The binder covers a largely helical, largely hydrophobic face of its target, a DUF4267 domain-containing protein from Dothideomycetes. Small alanines and glycines lie among bulkier leucines, valines and phenylalanines, with a scattering of polar and charged side chains.

Target sequence: MSSLKILANYGVTAFLLSTGLLMLLSPTTMAALFGMPVEDDTFAAGFVQCMGGRNLTFGIIAGIFLQRRDLRAVATMASMLALDGVVDGLVTFKYGSDGKAETILV

Starting minibinder, 79 residues: SAPIPLIIFLEGLEIMLKNILEELEEREENGEEDDEEFKRLVRKLIVLTRITLRATKTGKFLSENGEPFTAEDFIRILQ

The predicted pose of the binder on its target:
């Protein structure tokens, strides 16, 4: 795998770590960016902070597998993260601030 | 408005999955044994990631053919 491809793969790690930290430090900011705003000091904000913890964990795990060049582990984790991304997409279409997605009509 | 963090996440995942598939195919060409079912799963998830990315950018959840994406389409991709 070329150095450029290796660096690009670490982009997912960087994304998960940075968004995870932001969810812990400012859950209202991250929720608003996802189109599902929450109020500070609520149970909903607490769930965003829990998501932050999970993002940090997955970012670290992905970084470890990339460092070890364990392609099967990286692919497995990336595949599960892609499923998570699809779920995020469906949820944001259902509950997002625009509120209109074609999947709801089906 | 489009959820920019989700777009960045999905773009990164698509790139990562494509890079890994290319590496697995290179290893197979060099005589290393590989799991064809695993590569098939990776290809399916690249497709699903791309569909979700397009939907996130456009606000419309469409299949690769431009038709409305359904639960049956989701299952078909995973088979």
């Amino acid at each position: 795998m070329s150095s450029l491809k290796i660096l690009a793969n670490y982009g997912v790690t960087a994304f998960l770590l940075s968004t995870g930290l932001l969810m812990l430090l400012s859950p209202t900011t991250m929720a608003a960016l996802f189109g599902m705003p929450v109020e500070d000091d609520t149970f909903a904000a607490g769930f965003v902070q829990c998501m932050g913890g999970r993002n940090l964990t997955f970012g670290i795990i992905a970084g470890i597998f990339l460092q070890r060049r364990d392609l099967r582990a990286v692919a497995t984790m990336a595949s599960m993260l892609a499923l998570d991304g699809v779920v995020d997409g469906l949820v944001t279409f259902k509950y997002g601030s625009d509120g209109k997605a074609e999947t709801i009509l089906v | 408005s489009a959820p920019i963090p989700l777009i960045i996440f999905l773009e990164g995942l698509e790139i990562m999955l494509k890079n890994i598939l290319e590496e697995l195919e290179e290893r197979e060409e060099n005589g290393e044994e590989d799991d064809e079912e695993f590569k098939r799963l990776v290809r399916k998830l690249i497709v699903l990631t791309r569909i979700t990315l397009r939907a996130t950018k456009t606000g419309k959840f469409l299949s690769e053919n431009g038709e409305p994406f359904t639960a049956e389409d989701f299952i078909r991709i995973l088979q």

All structures here are computed, and the effect of each mutation is judged from the predicted interface rather than measured.

At the start, the binder's first helix lays F9, L13, M16, L17 and I20 across a surface that includes target V12, F15, V74, A78 and L81. Binder N19 hydrogen-bonds to target K5 and N9, while binder E22 and D35 form salt bridges with target K5 and R72, respectively. The second helix runs past target A75, S79 and V86. Each variant mutates the best binder so far, called the baseline, and is compared with it.

## Variant 1: position 60

K60→G is predicted to leave binding about the same. The loop lysine rests against target E102, whereas glycine only grazes target F93. The lysine's contact seems to contribute little, despite the complementary charges. The starting design remains the baseline.

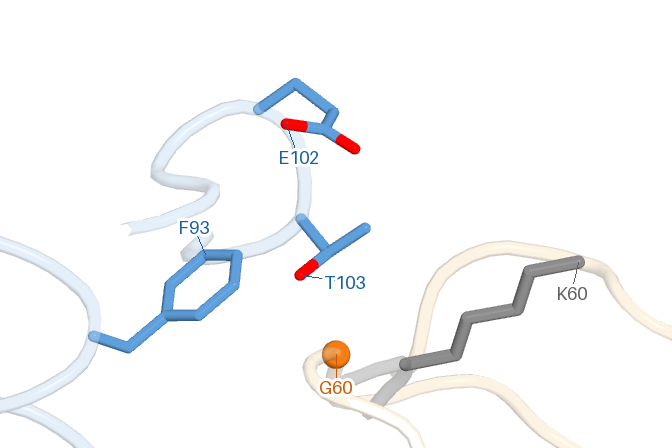
K60→G near target F93, E102 and T103, with the old side chain gray, the new one orange and target residues blue. These views use one predicted model apiece and draw its polar contacts as dashes; only those that persist from model to model count as bonds in the text.

## Variant 2: position 45

L45→F is predicted to bind better. In the second helix, leucine reaches only target S79, while phenylalanine also meets M80 and A82. The broader ring probably covers more of this mostly nonpolar patch. Contacts along the first helix shift too, with binder L13 gaining target A78 and binder F9 losing target G85. This variant becomes the baseline.

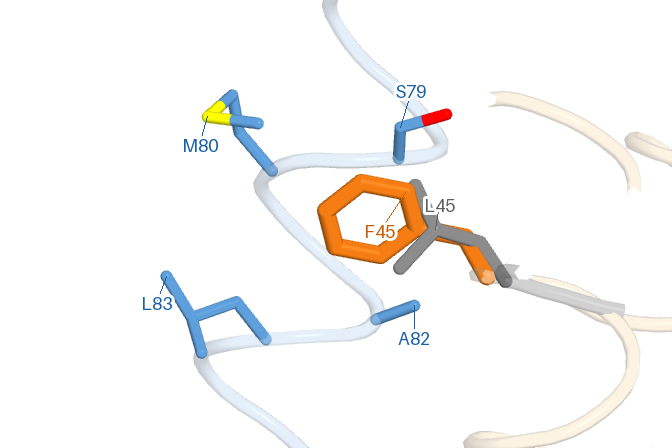
L45→F beside target S79, M80, A82 and L83.

## Variant 3: positions 16 and 61

M16→S + F61→H is predicted to be tolerated, with no gain, and is not kept. Methionine in the first helix lies against target N9, V12 and A78; serine only brushes N9 and V74. In the loop, histidine retains target F93 but gives up G89 and L90. New contacts elsewhere, including binder L48 with target V86, may offset these losses.

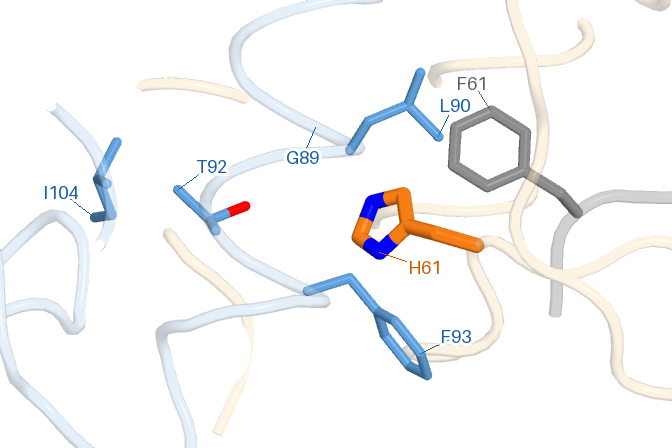
F61→H among target G89, L90, T92, F93 and I104.

## Variant 4: position 60

K60→G, now in the presence of binder F45, brings a predicted gain and joins the baseline. Lysine and glycine both merely skim target F93, so local contacts do not explain it. Elsewhere, binder F45 trades target A82 for L83, and binder L17 and L48 reach target A75 and V86, respectively. A more flexible loop may let the helices settle differently, in a way that helped little while position 45 was leucine.

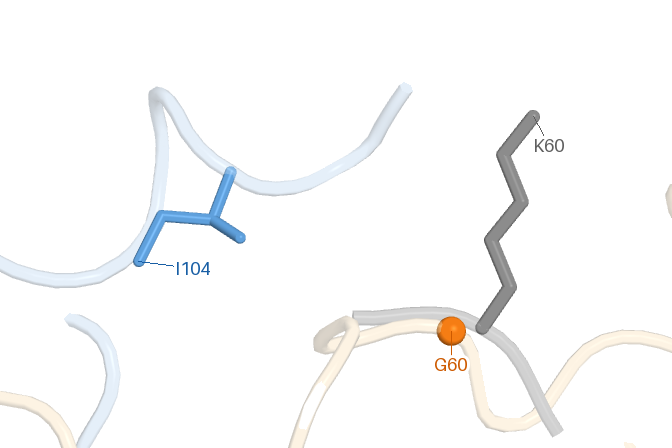
K60→G near target I104.

## Variant 5: positions 5 and 35

P5→I + D35→F is predicted to bind worse and is dropped. At the start of the first helix, isoleucine keeps proline's contacts with target F15, L33 and F34 and adds M30. In the loop, phenylalanine replaces a salt bridge to target R72 with simple packing. Either mutation could be responsible.

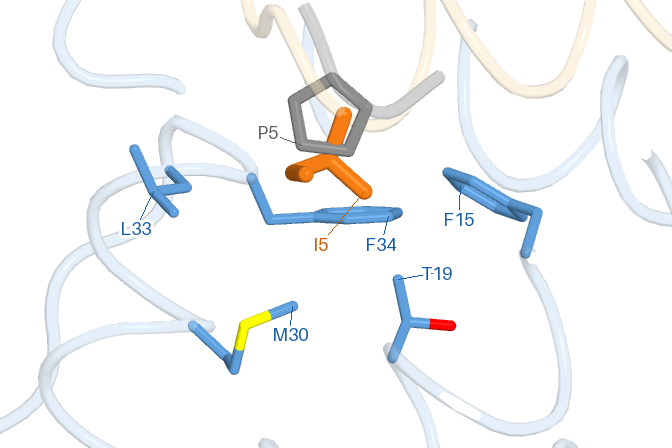
P5→I beside target F15, T19, M30, L33 and F34.

## Variant 6: position 35

D35→F alone gives a predicted loss. The ring lies against target R72 but cannot balance its positive charge as aspartate does. Binder E33 forms a salt bridge with that arginine instead, apparently without making up the difference, and binder L17 and I20 lose some hydrophobic contact. The baseline keeps D35.

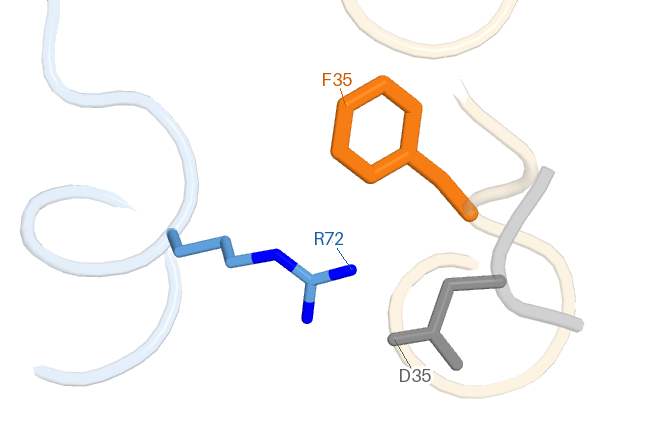
D35→F next to target R72.

## Variant 7: positions 6 and 17

L6→N + L17→K is predicted to be severely damaging. In the baseline, L6 meets target D88, and L17 covers target A75 and A78. The variant cannot be placed reliably on the target, so its contacts are unknown. Burying a lysine against alanines would plausibly be costly, but the asparagine may matter as well. Both leucines stay.

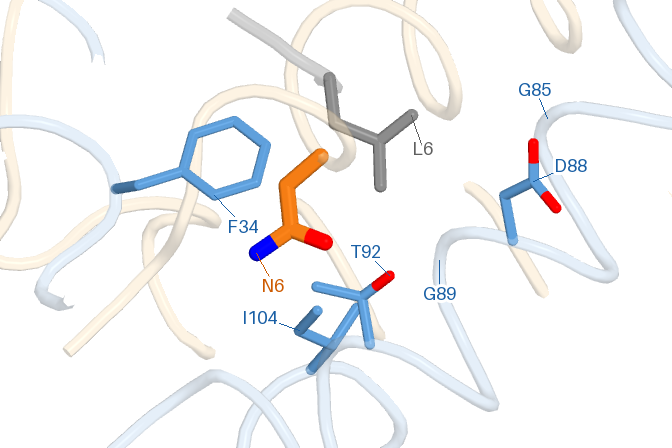
L6→N with target F34, G85, D88, G89, T92 and I104.

## Variant 8: position 45

F45→Q is strongly disfavored by the calculation. Glutamine keeps the contact with target S79 but loses M80 and L83. A polar amide is a poor partner for methionine and leucine, which supports the inference that the retained phenylalanine works through hydrophobic coverage.

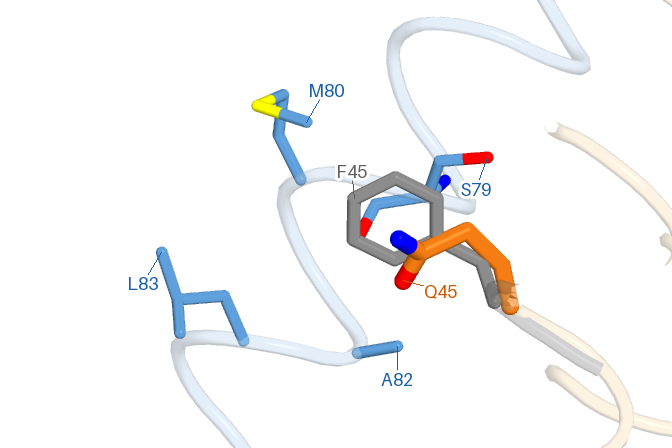
F45→Q beside target S79, M80, A82 and L83.

## Variant 9: positions 12 and 56

G12→L + T56→V is predicted to be advantageous. Glycine in the first helix hardly reaches target V12, whereas leucine settles against G11 and F15. It plausibly fills the space over the target's glycine, and leucine also favors a helix more than glycine does.

In the second helix, threonine only skims target G89, and valine skims G89 and F93, while neighboring binder A55 gains contact with target F93. The leucine offers the more obvious explanation, but neither mutation is tested alone. Both enter the baseline.

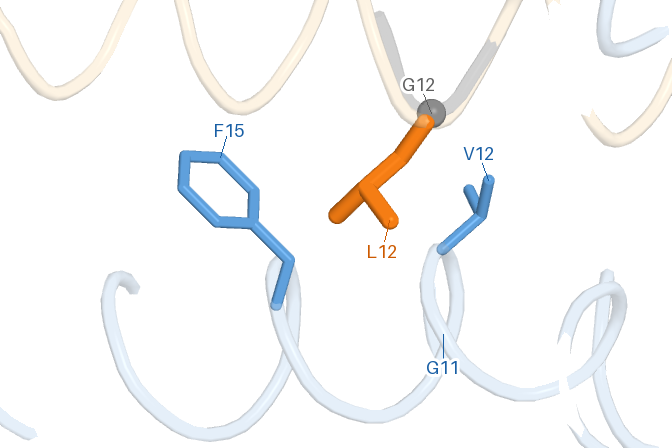
G12→L beside target G11, V12 and F15.

## Variant 10: positions 35 and 47

D35→F + V47→P leaves predicted binding essentially unchanged and is not adopted. The salt bridge to target R72 again gives way to packing, and position 47 has no lasting target contact with either side chain. Proline usually disturbs a helix, and contacts along the neighboring first helix do rearrange, but they do not explain why the pair is tolerated.

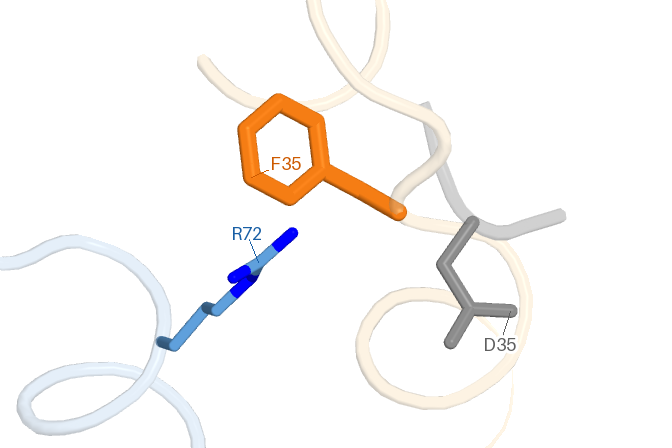
D35→F with target R72.

## Variant 11: position 35

D35→F by itself on this baseline produces a large predicted loss. The salt bridge to target R72 disappears, and binder M16, L17 and I20 lose target V74, A75 and L71, respectively. The charge pair may help seat this end of the binder, although the accompanying proline in variant 10 somehow masks its removal. Aspartate is retained.

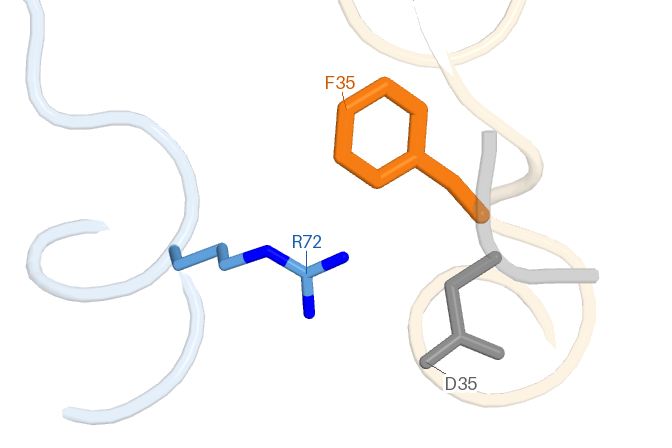
D35→F alongside target R72.

## Variant 12: position 5

P5→I alone is predicted to bind much worse. Proline touches target M30 and L33, and isoleucine adds F15 and F34, yet farther along the helix binder N19 loses its hydrogen bond to the backbone of target K5. Proline suits the first turn of a helix and may help position this one, a role that extra hydrophobic contact would not replace. It stays in the baseline.

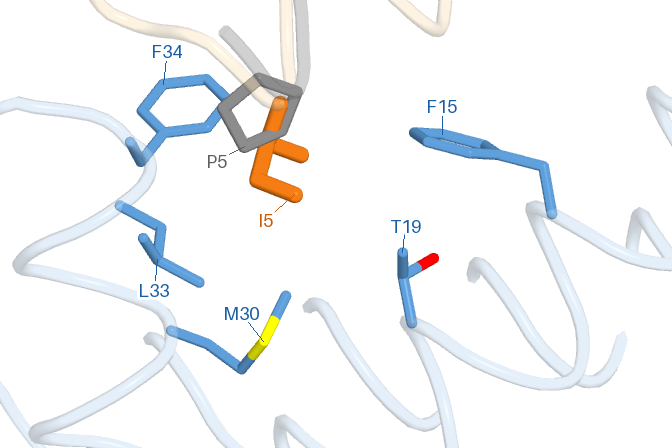
P5→I among target F15, T19, M30, L33 and F34.

## Variant 13: positions 26 and 45

E26→V + F45→W is heavily disfavored by the calculation and is discarded. Valine loses glutamate's faint contact with target M1. Tryptophan keeps target S79, M80 and L83 and adds A82, so lost packing at position 45 is not the evident cause. The larger ring may fit awkwardly, or the branched valine may weaken the first helix; the pair cannot separate these possibilities.

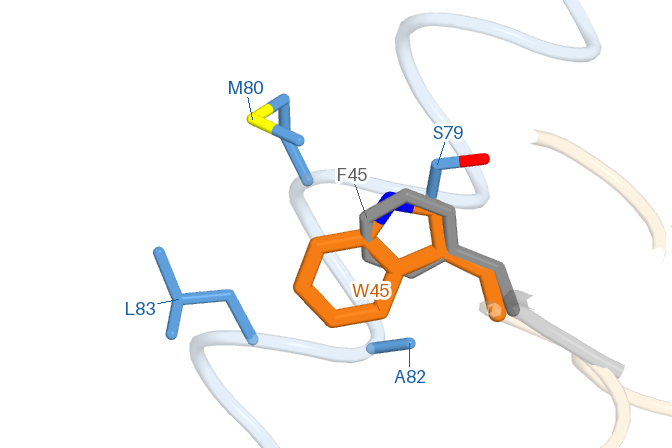
F45→W beside target S79, M80, A82 and L83.

## Variant 14: position 16

M16→S alone brings a large predicted loss. Methionine's long, flexible side chain fits against target N9, V12 and V74, all of which serine scarcely reaches. The same mutation is tolerated in variant 3, with F61→H and an earlier baseline, so the value of this packing seems to depend on the rest of the binder. Methionine is kept.

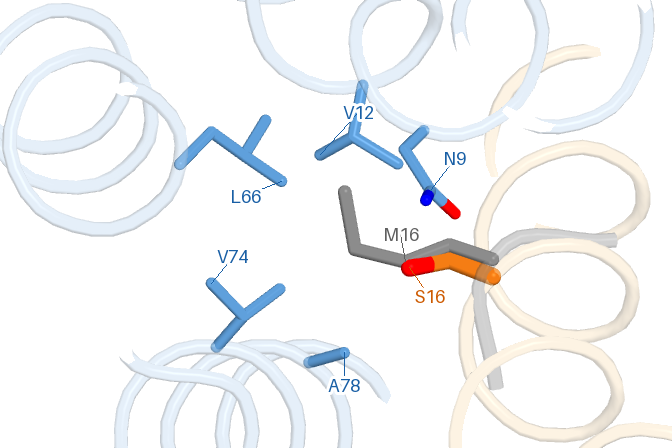
M16→S among target N9, V12, L66, V74 and A78.

## Variant 15: positions 12 and 19

L12→H + N19→Q is predicted to be highly damaging and is not carried forward. Histidine keeps target G11 but loses F15. Glutamine carries the same amide as asparagine on a longer arm, yet the hydrogen bonds to target N9 and the K5 backbone vanish, suggesting that they need a precise reach. The salt bridge to target R72 also passes from binder D35 to D34. Each mutation's share is unknown.

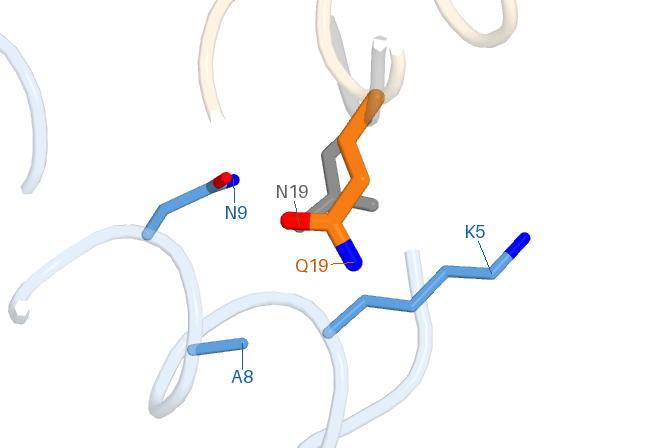
N19→Q near target K5, A8 and N9.

## Variant 16: position 71

A71→L is predicted to bind worse. Neither side chain at this site in the binder's third helix makes lasting contact with the target. Binder A55 and F61 lose target F93 and V86, respectively, so the added bulk may act indirectly, through the binder's own packing. Alanine stays.

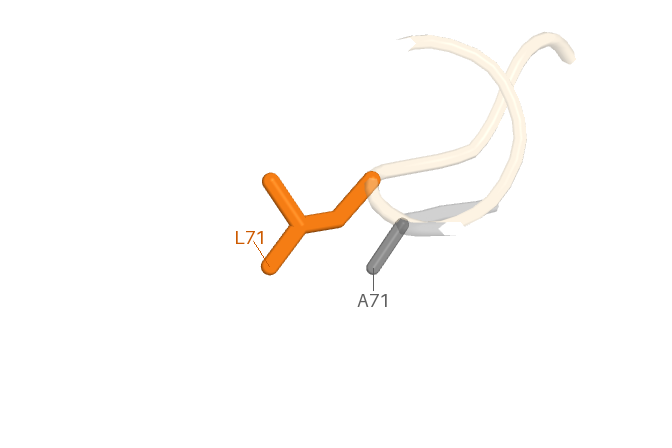
A71→L, with no target residue close enough to be drawn.

## Variant 17: position 4

I4→E gives a predicted loss and is set aside. Both side chains, early in the first helix, only brush target L33. The distant binder F61 loses target V86, but the contacts offer no clear reason why glutamate is less suitable here.

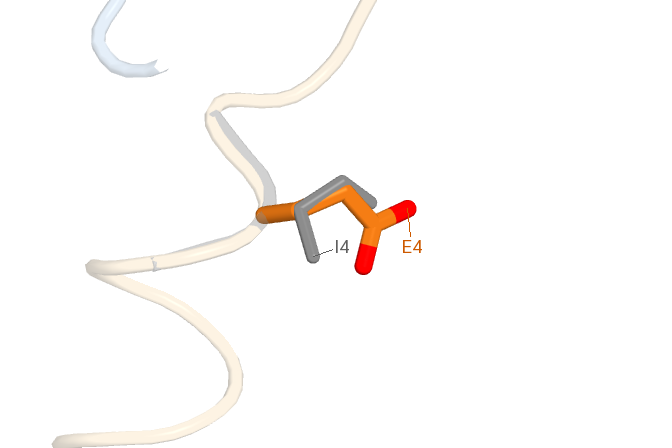
I4→E, with no target residue near enough to appear.

## Variant 18: position 9

F9→Y is disfavored by the calculation. The ring still meets target F15 and L16 but no longer L81, and binder A55 and F61 both lose target F93. Tyrosine's hydroxyl may be hard to accommodate among these nonpolar side chains, nudging the binder out of position. The baseline keeps phenylalanine.

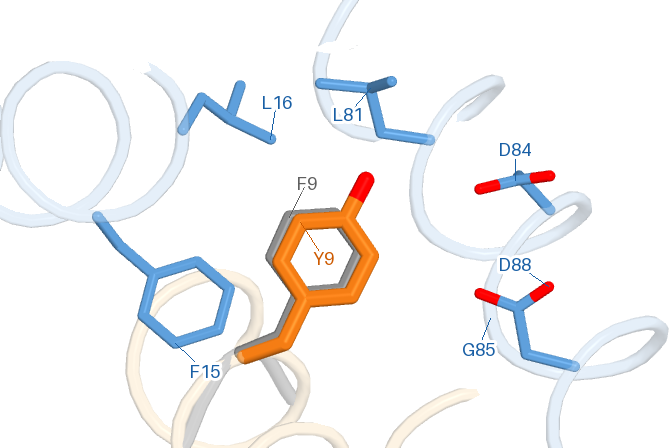
F9→Y among target F15, L16, L81, D84, G85 and D88.

## Variant 19: positions 15 and 17

I15→T + L17→M is predicted to be damaging and is not kept. Position 15 only grazes target A8 and N9 either way. Methionine retains target A78 but loses A75, and binder N19 loses its hydrogen bond to the target K5 backbone. Leucine may fit the alanines better, or threonine may make the first helix less stable.

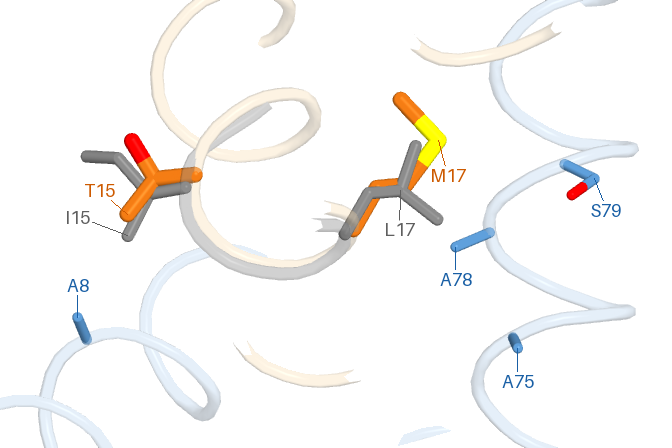
L17→M and I15→T with target A8, A75, A78 and S79.

## The resulting design

The best design is variant 9, which carries G12→L + L45→F + T56→V + K60→G. It is predicted to bind far better than the starting design, and its interface is modelled with confidence.

Final sequence: SAPIPLIIFLELLEIMLKNILEELEEREENGEEDDEEFKRLVRKFIVLTRITLRAVKTGGFLSENGEPFTAEDFIRILQ

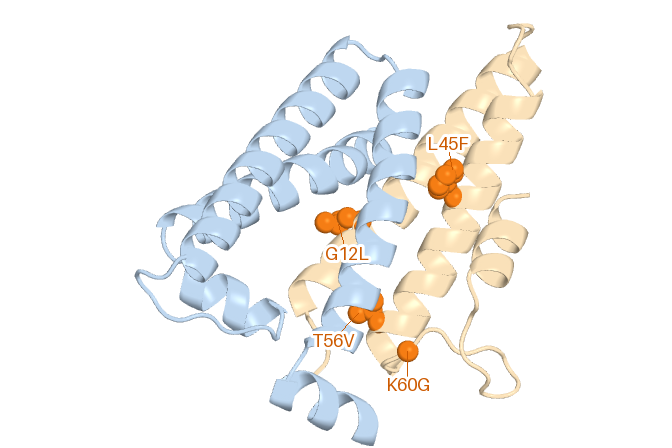
The whole final complex, with the target pale blue, the binder pale orange and side chains that differ from the start as orange spheres.

## What the target asks of a binder

The predictions favor a continuous hydrophobic face on the binder's first helix: phenylalanine at 9 against target F15, L16 and L81, and a long nonpolar side chain at 16 against target V12 and V74, supported by binder L13 and I20. Leucines at 12, over target G11 and F15, and at 17, over target A75 and A78, also appear suitable, though the evidence comes from paired mutations. On the second helix, phenylalanine is the best residue tried at 45, facing target S79, M80 and L83.

Around this core, the favored design places asparagine at 19 to hydrogen-bond with target K5 and N9, and aspartate at 35 to pair with target R72. Proline at 5 and, once F45 is present, glycine at 60 are preferred, perhaps for their effects on the backbone.

The calculations generally disfavor polar or charged groups on the hydrophobic face, removal of the charge at binder position 35, and extra bulk at binder position 71. Touching more of the target does not assure a predicted gain, and a mutation that is neutral in one sequence can help or harm in another.